# An antibody Fv against a 4-vinyl reductase domain

The target was a 4-vinyl reductase 4VR domain-containing protein from Alcaligenes.

Target sequence: MTEFRDRLSWDTAQGQILDADRRYLMMRADVLMGLFRRLDEPARTQALDALGQAVMEQGGLSAKAYWEAINHNPQALLDSIADISAQLGWGNWDIQTEATGALQVRVQNSPFAWGFGSHDRPLCRPIVGMLTAVGQLIYDQPVQVQETQCCAQGRHADCLFTVLPKTNE

Starting Fv, heavy (HC) and light (LC) chains each numbered sequentially: VH: QVQLQQPGAELVKPGASVKLSCKASGYTFARSVMNWVKQRPGQGLEWIGNVIILFDKLNYNEKFKNKATLTVDTSSSTAYMQLSSLTSDDSAFYYCVRLDYTGYMYWGQGTLVTVSA VL: EIVMTQAAPSVPVTPGESVSISCRSSKSLVNFNGKIFLNWFLQRPGQSPQLLIYRASNRFSGVPDRFSGSGSETAFTLRTSRVEAEDVGVYYCMQLGHDTYTFGSGTKLELK

Backbone model:
């Protein structure tokens, strides 16, 4: 698979960064997360949830394209998403399976926690959104994704997530 | 309902191999974890290993990594365990055990393997 | 490797008594999302094991409410109140919170 950074087109004449028909921009993490710092509750939580939903929907289209390209191999998708996330600056993702087959995800250096600063609750909604999209592809059903620890909450370097298929059995 | 069908018994000679089957029904085979457990008569339980079927990921107890080989056939919803180079120490009940996402475990009835000349 | 210790190999009981069975793990069984990966099983004579308690404290469907599980990180207890004849058998704890899984050695519940 071609390195994600090698696929990017940096068209300085047009002022565009492209991966095929997908347009990217570069923004400082503290500028992005500063938006949420300036909001009071409940608007802050609503806005963070909306960001996560947007990542799930739009990132989900990209995740689906990768899923097709690797012939629906679950481990290959997880490896690709971790690699692309690192190349996008979304931190270093370590994805492992629980005894039950659900996923445990450790993310070091989340730009969302770093950019926001201190917060009493988890806030890495973009990562939640991407894990939701990926989990729905792999498990072929709705999933519940929860950030169970966020480094914005204080003394941890890592953000922790679970991905659990919703049971219909 | 969840059902795990195992043959009742296997009689085999020392030095041979045997392939034990576990036919699953009543759930989505590919979305669960199949475990294998050994129990010698009158003795405790030993975990052999498992397959996380969706990810084709195998985990083995170090004691059994050169004894047991775990495979699955998703088209027939069947898990297999092959035991190689059989000795009398391998005479035991062998259970397949399904683990679902909620943490529930369902046991087959076991296959009694008897290794004798 | 995680060692699971059930210190009592057998416990004699009189029907109607309450009894507790202990299990200890050499490492914490709490994963990073707070779940405790400790299960309890009963194996009655001539039968395969059956699940009683999952994730340390949750009764499996159909298990009588006289059974309860408790514990934290490395120390766990299965308790049954008002022991009945059908409760005779061997009780095993099992950890599944690490890369490989281990059973305790079993505790046999016997009628006096």
């Amino acid at each position: 698979m071609t390195e994600f950074r090698d696929r990017l087109s940096w068209d300085t004449a047009q002022g565009q960064i492209l991966d095929a028909d997908r347009r990217y921009l570069m923004m400082r993490a503290d500028v992005l997360m500063g938006l949420f710092r300036r909001l009071d509750e409940p608007a802050r939580t609503q806005a963070l949830d909306a960001l996560g939903q947007a990542v799930m929907e739009q990132g989900g289209l990209s995740a689906k394209a990768y899923w097709e390209a690797i012939n629906h191999n679950p481990q290959a998708l997880l490896d690709s998403i971790a690699d692309i996330s690192a190349q996008l600056g979304w931190g270093n993702w370590d994805i492992q399976t629980e005894a039950t087959g659900a996923l445990q995800v450790r993310v070091q250096n989340s730009p969302f926690a770093w950019g926001f600063g201190s917060h009493d609750r988890p806030l890495c909604r973009p990562i939640v959104g991407m894990l939701t999209a990926v989990g729905q592809l792999i498990y072929d059903q709705p999933v519940q994704v929860q950030e169970t620890q966020c480094c914005a909450q204080g003394r941890h370097a890592d953000c922790l997530f679970t991905v659990l298929p919703k049971t219909n059995e | 309902q969840v059902q795990l069908q195992q043959p009742g018994a296997e009689l085999v000679k020392p030095g041979a191999s045997v392939k034990l089957s576990c036919k699953a029904s009543g759930y989505t085979f590919a979305r669960s974890v199949m475990n294998w457990v050994k129990q010698r008569p009158g003795q405790g339980l030993e975990w052999i290993g498992n397959v996380i079927i969706l990810f084709d990921k195998l985990n083995y107890n170090e004691k059994f990594k050169n004894k047991a080989t775990l495979t699955v056939d998703t088209s027939s919803s069947t898990a297999y365990m092959q035991l190689s180079s059989l000795t009398s120490d391998d005479s035991a009940f062998y259970y397949c055990v399904r683990l679902d996402y909620t943490g529930y475990m369902y046991w087959g009835q076991g296959t009694l393997v008897t290794v004798s000349a | 490797e995680i060692v699971m210790t059930q210190a009592a190999p057998s416990v004699p009981v009189t029907p109607g008594e309450s009894v507790s069975i202990s299990c200890r793990s050499s490492k914490s069984l709490v994963n990073f999302n707070g779940k405790i990966f400790l299960n309890w099983f009963l194996q009655r004579p001539g039968q395969s094991p059956q699940l009683l308690i999952y994730r340390a404290s949750n009764r499996f469907s159909g298990v009588p409410d006289r059974f309860s599980g408790s514990g934290s990180e490395t120390a766990f207890t299965l308790r049954t109140s008002r022991v009945e004849a059908e409760d005779v058998g061997v009780y095993y704890c099992m950890q599944l919170g690490h890369d490989t899984y281990t059973f305790g050695s079993g505790t046999k519940l016997e009628l006096k």

All structures and binding effects described here were predicted, not measured.

## The heavy-chain loops

Step 1 applied HC F55->G + HC D100->S to the starting design, the initial baseline. In CDR-H2, F55 had rested against target P74, L78, T97, L103 and I138; D100 had grazed target T100. The predicted effect on binding was strongly negative. No reliable pose emerged, plausibly because glycine left a largely hydrophobic patch uncovered.

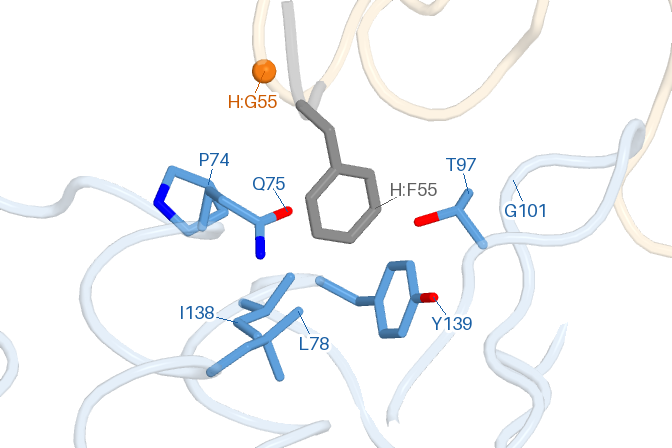
HC F55->G near target P74, L78 and I138, with the old side chain gray, the new orange and the target blue. Here and below, any dashes link polar atoms that lie close in one sampled model; the discussion ignores those that don't recur across predictions.

Step 2 was HC T28->Y + HC L99->Y. T28 had brushed target E169, while L99, in CDR-H3, had lain against target A99 and T100. The computed verdict was severely destabilizing for binding. The pose was uncertain, so crowding by either tyrosine remained conjecture.

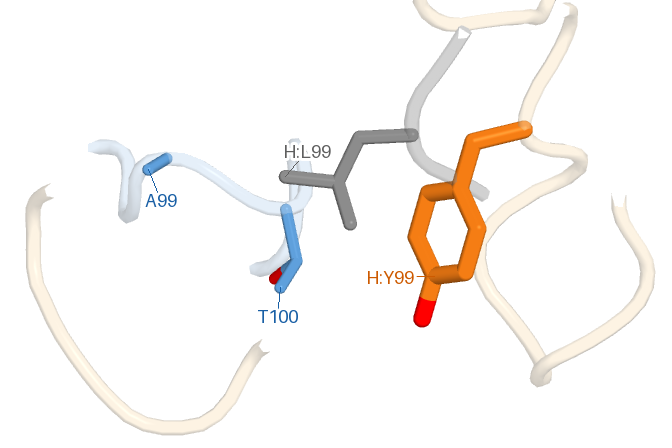
HC L99->Y beside target A99 and T100.

Step 3, HC F55->E + HC L99->H, replaced the same two hydrophobic contact residues. This binder was predicted to underperform the baseline badly. It too lacked a dependable pose; burying a carboxylate among nonpolar groups would probably be costly.

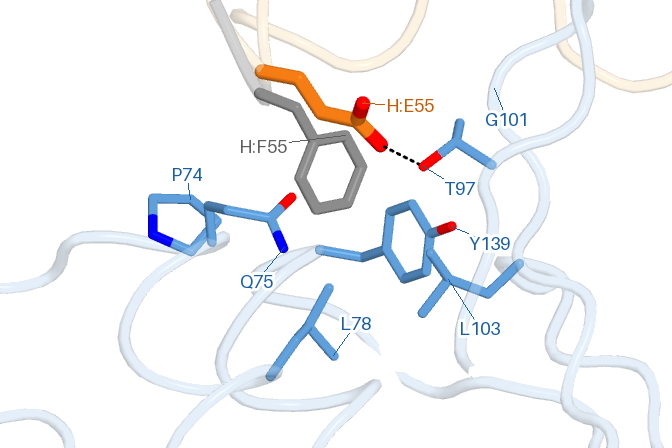
HC F55->E near target P74, L78 and L103.

Step 4 was HC Y101->R + HC G103->T. Y101 had contacted target T100, G101, Y139 and P165; G103 had skimmed T100. The pair produced much weaker predicted binding, leaving the starting design as baseline. Arginine reached only target Q141 and P165, and neighboring heavy-chain contacts disappeared, suggesting that the flat ring had helped seat the loops.

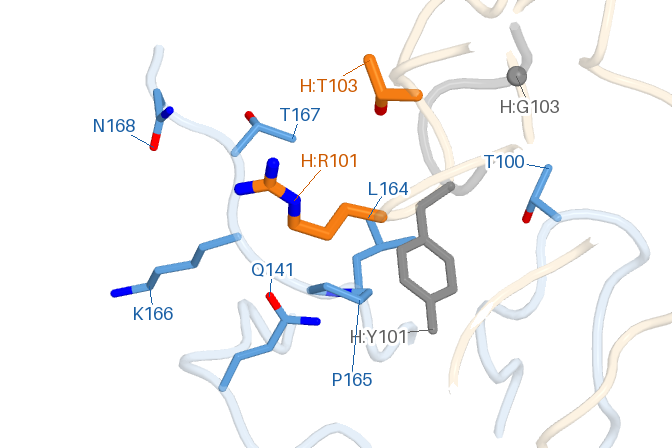
HC Y101->R + HC G103->T near target T100, Q141, P165 and T167.

## The light-chain loops

Step 5 was LC N33->D + LC Y101->L. N33, in CDR-L1, had touched target T162, and Y101, in CDR-L3, target A99. The predicted effect on binding was positive, and this became the baseline. D33 added target T148, to which the LC F32 backbone now hydrogen-bonded, while leucine scarcely reached A99. CDR-L1 may have settled closer, though neither edit was tested alone.

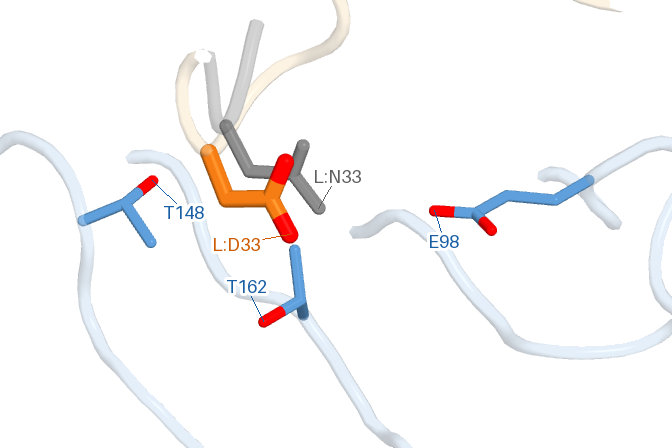
LC N33->D beside target E98, T148 and T162.

Step 6 was LC N31->F + LC L101->F. N31 had hydrogen-bonded to target E98; L101 had grazed target A99. The variant was computed to be strongly destabilizing for binding. The rings met target Q104 and A99, but the hydrogen bonds to E98 and T148 vanished. LC D33 now lay near E98, probably adding charge repulsion.

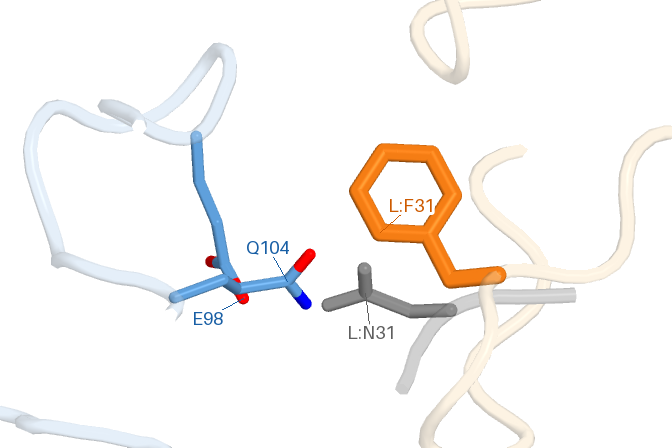
LC N31->F beside target E98 and Q104.

Step 7 was HC D100->M + LC L101->F, at residues that had only brushed target T100 and A99, respectively. The binder underperformed the baseline in prediction. Methionine found no lasting contact. Phenylalanine covered A99 and T100, but HC V33 and HC Y101 lost T100, suggesting that added bulk had shifted the heavy chain.

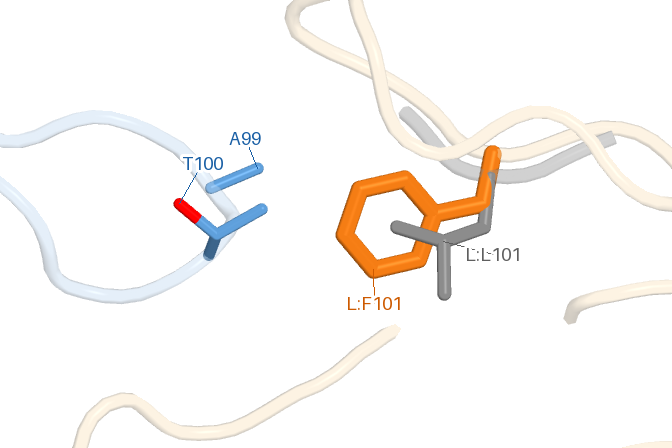
LC L101->F near target A99 and T100, with the old binder laid onto the new pose.

## Around target T97 to G101

Step 8 was HC I52->V + HC G103->L. I52, in CDR-H2, had leaned on target T97, and G103 had skimmed target T100. The edits yielded weaker predicted binding. Valine merely grazed T97 and its neighbors, perhaps being too short, and leucine found no partner. Hydrogen bonds to target Q141 and T148 also disappeared.

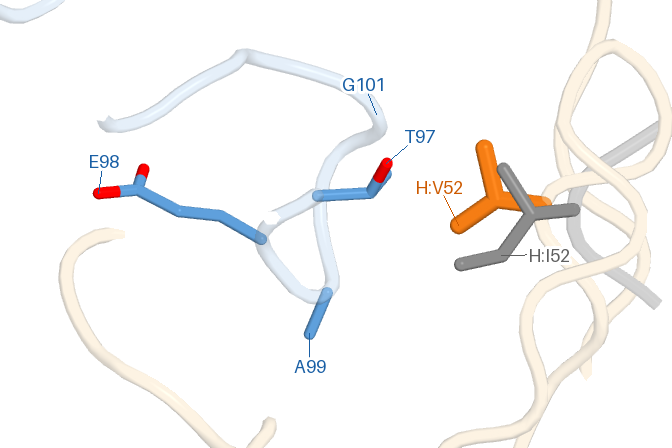
HC I52->V near target T97, E98, A99 and G101.

Step 9, HC A30->T + HC S32->G, altered CDR-H1 residues with no persistent target contact. The predicted effect on binding was positive, and both edits joined the baseline. Neither new residue made steady contact, and HC Y101 lost target T100, so contacts did not explain the gain. Loop shape might have.

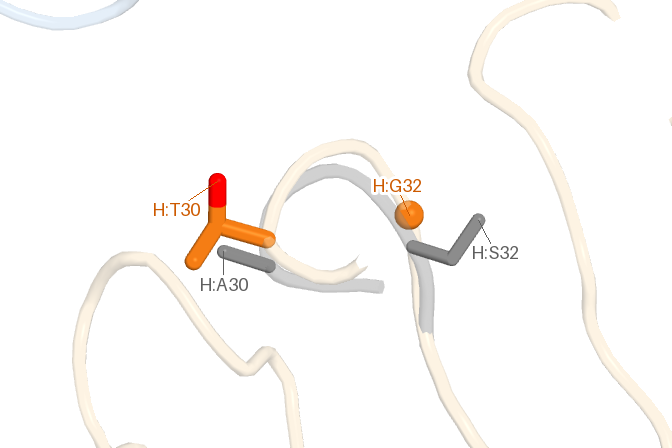
HC A30->T + HC S32->G, with no target residue close enough to draw.

Step 10 was HC T102->E + LC D99->Y. T102 had brushed target T167; D99 had held no steady contact. The computed verdict was destabilizing for binding. Glutamate grazed target L164 and tyrosine target A99, contacts too marginal to explain the decline.

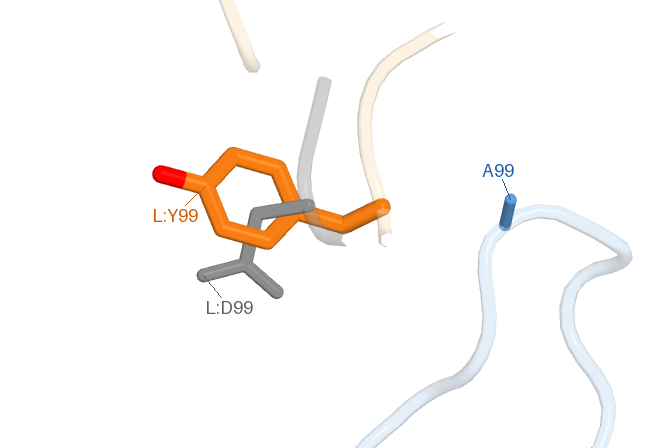
LC D99->Y near target A99.

Step 11 was HC L99->M + LC N31->H. L99 had rested on target T100, and N31 had hydrogen-bonded to target E98. This binder was predicted to perform like the baseline, which stayed. Methionine added target A99 and histidine bonded to target Q104 instead, while the T148 bond was lost. Gains and losses possibly cancelled.

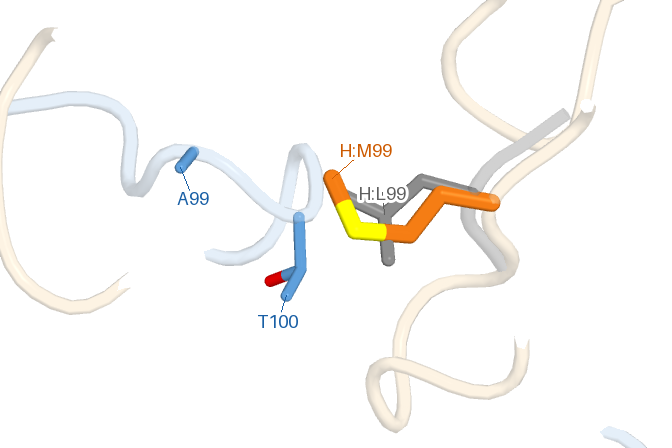
HC L99->M beside target A99 and T100.

Step 12 was HC L99->I + LC F32->I. L99 had touched target T100; F32 had covered target Q104 and L160, its backbone bonding to T148. Predicted binding was essentially unaltered, and neither edit was kept. The isoleucines preserved these contacts, LC I32 adding target T162, so aliphatic side chains apparently sufficed here.

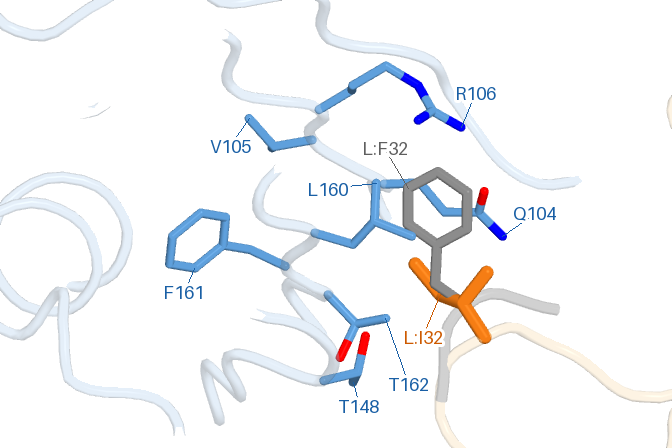
LC F32->I beside target Q104, T148, L160 and T162.

## CDR-L1 and the target strands

Step 13 was LC N31->K + LC L96->Y. N31 had hydrogen-bonded to target E98, while L96, in CDR-L3, had barely reached target A99 and T100. The predicted effect on binding was positive, making this the baseline. Lysine lay along target E98 and Q104, and tyrosine against T100. LC F32 gained target R106 and a backbone hydrogen bond to Q104, and HC Y101 regained T100. Closer packing seemed the likely reason, as lysine formed no salt bridge.

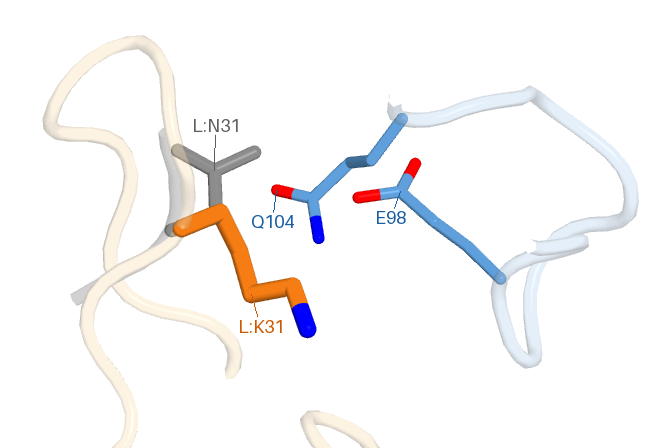
LC N31->K beside target E98 and Q104.

Step 14 was LC D33->Q + LC H98->M. D33 had touched target T162, and H98 had skimmed target A99. The variant was computed to be heavily destabilizing for binding. Methionine still only skimmed A99. Glutamine hydrogen-bonded to target Q146, but LC K31 lost Q104 and LC F32 lost its bond there; the longer side chain may have displaced the loop.

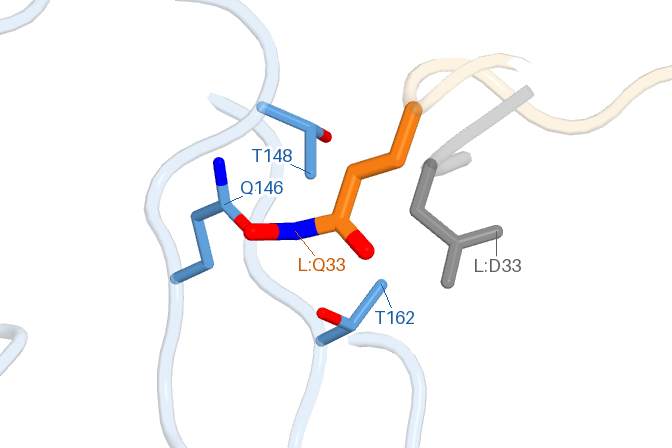
LC D33->Q near target Q146, T148 and T162.

Step 15 was HC L99->I + LC K31->H. L99 had contacted target A99 and T100, and K31 target E98 and Q104. The binder was predicted to fall far below the baseline. Histidine hydrogen-bonded to E98 and Q104, but isoleucine scarcely reached T100, and LC F32 lost its Q104 bond and target V105 and R106. Both residues had appeared in neutral pairs, so their cost probably depended on context.

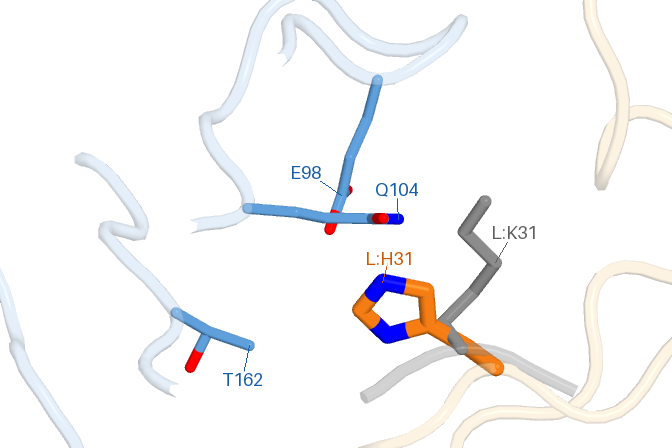
LC K31->H beside target E98, Q104 and T162.

Step 16 was HC G32->N + LC F37->P. G32 had grazed target T100, while F37, in CDR-L1, had covered target E98 and T100. The pair produced far weaker predicted binding. Neither replacement held a contact, and a new salt bridge from LC K31 to E98 did not compensate. Proline probably removed useful surface and may have distorted the backbone.

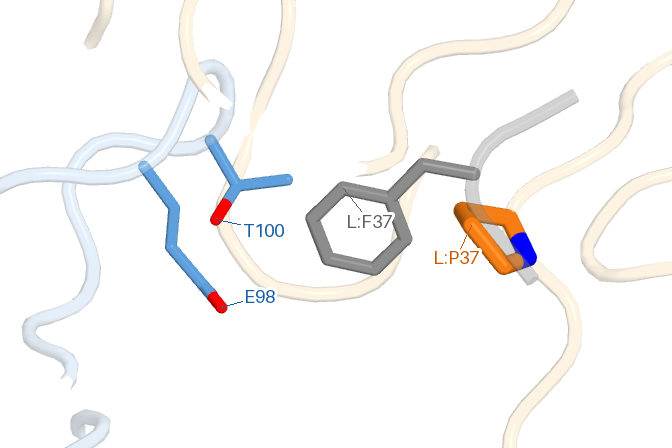
LC F37->P near target E98 and T100.

## CDR-H1 and CDR-H2

Step 17 was HC R31->K + HC I52->Y. R31 had hydrogen-bonded to target Q141 and the D140 backbone; I52 had leaned on target T97. The predicted effect on binding was negative, and the baseline stayed. Lysine kept only the Q141 bond. Tyrosine added target E98 and G101, including a hydrogen bond to the E98 backbone, but HC F55 lost target L78, perhaps nudged aside.

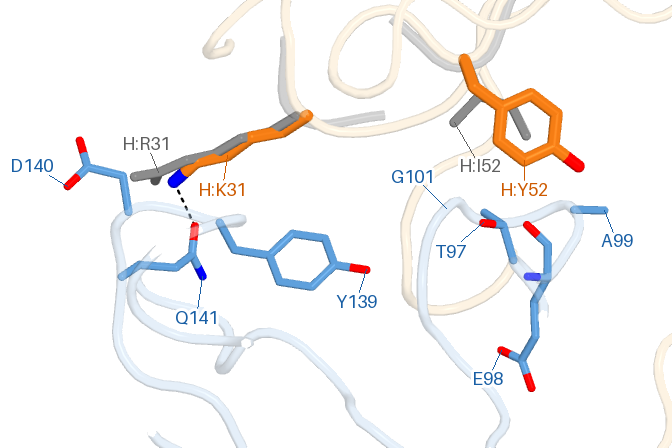
HC R31->K + HC I52->Y near target T97, E98, D140 and Q141.

## The whole interface

The best design came from step 13, with a confidently modelled interface and far better predicted binding than the start. It carried HC A30->T + HC S32->G + LC N31->K + LC N33->D + LC L96->Y + LC Y101->L.

Final sequence: VH: QVQLQQPGAELVKPGASVKLSCKASGYTFTRGVMNWVKQRPGQGLEWIGNVIILFDKLNYNEKFKNKATLTVDTSSSTAYMQLSSLTSDDSAFYYCVRLDYTGYMYWGQGTLVTVSA VL: EIVMTQAAPSVPVTPGESVSISCRSSKSLVKFDGKIFLNWFLQRPGQSPQLLIYRASNRFSGVPDRFSGSGSETAFTLRTSRVEAEDVGVYYCMQYGHDTLTFGSGTKLELK

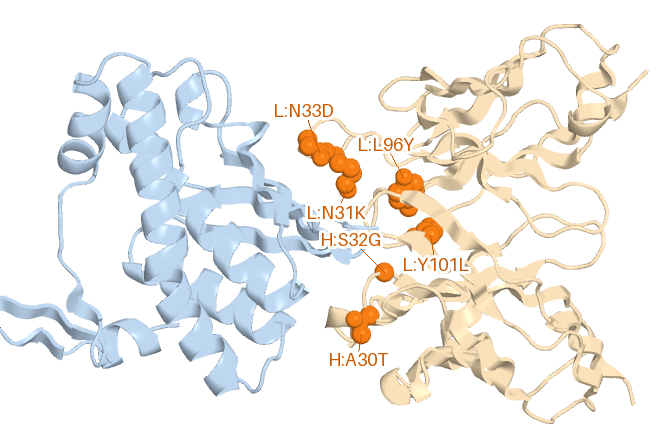
The final complex, with the target pale blue, the binder pale orange and changed side chains as orange spheres.

The predictions favored hydrophobic cover from HC L54 and F55 over the target's P74, L78, I138 and Y139 patch, aromatic HC Y101 against Y139 and P165, and HC R31 bonding to D140 and Q141. Around target T97 to T100, they favored medium aliphatic side chains at HC 33, 52 and 99 and rings at LC 37 and 96. Along the strands, they preferred lysine at LC 31, a hydrophobe at LC 32 with its backbone free to bond, and short aspartate at LC 33.

Because edits came in pairs, individual preferences remained inferences. The predictions argued against removing the rings at HC 55, HC 101 or LC 37, enlarging HC G103 or LC L101, and gaining isolated hydrogen bonds at the expense of neighboring packing.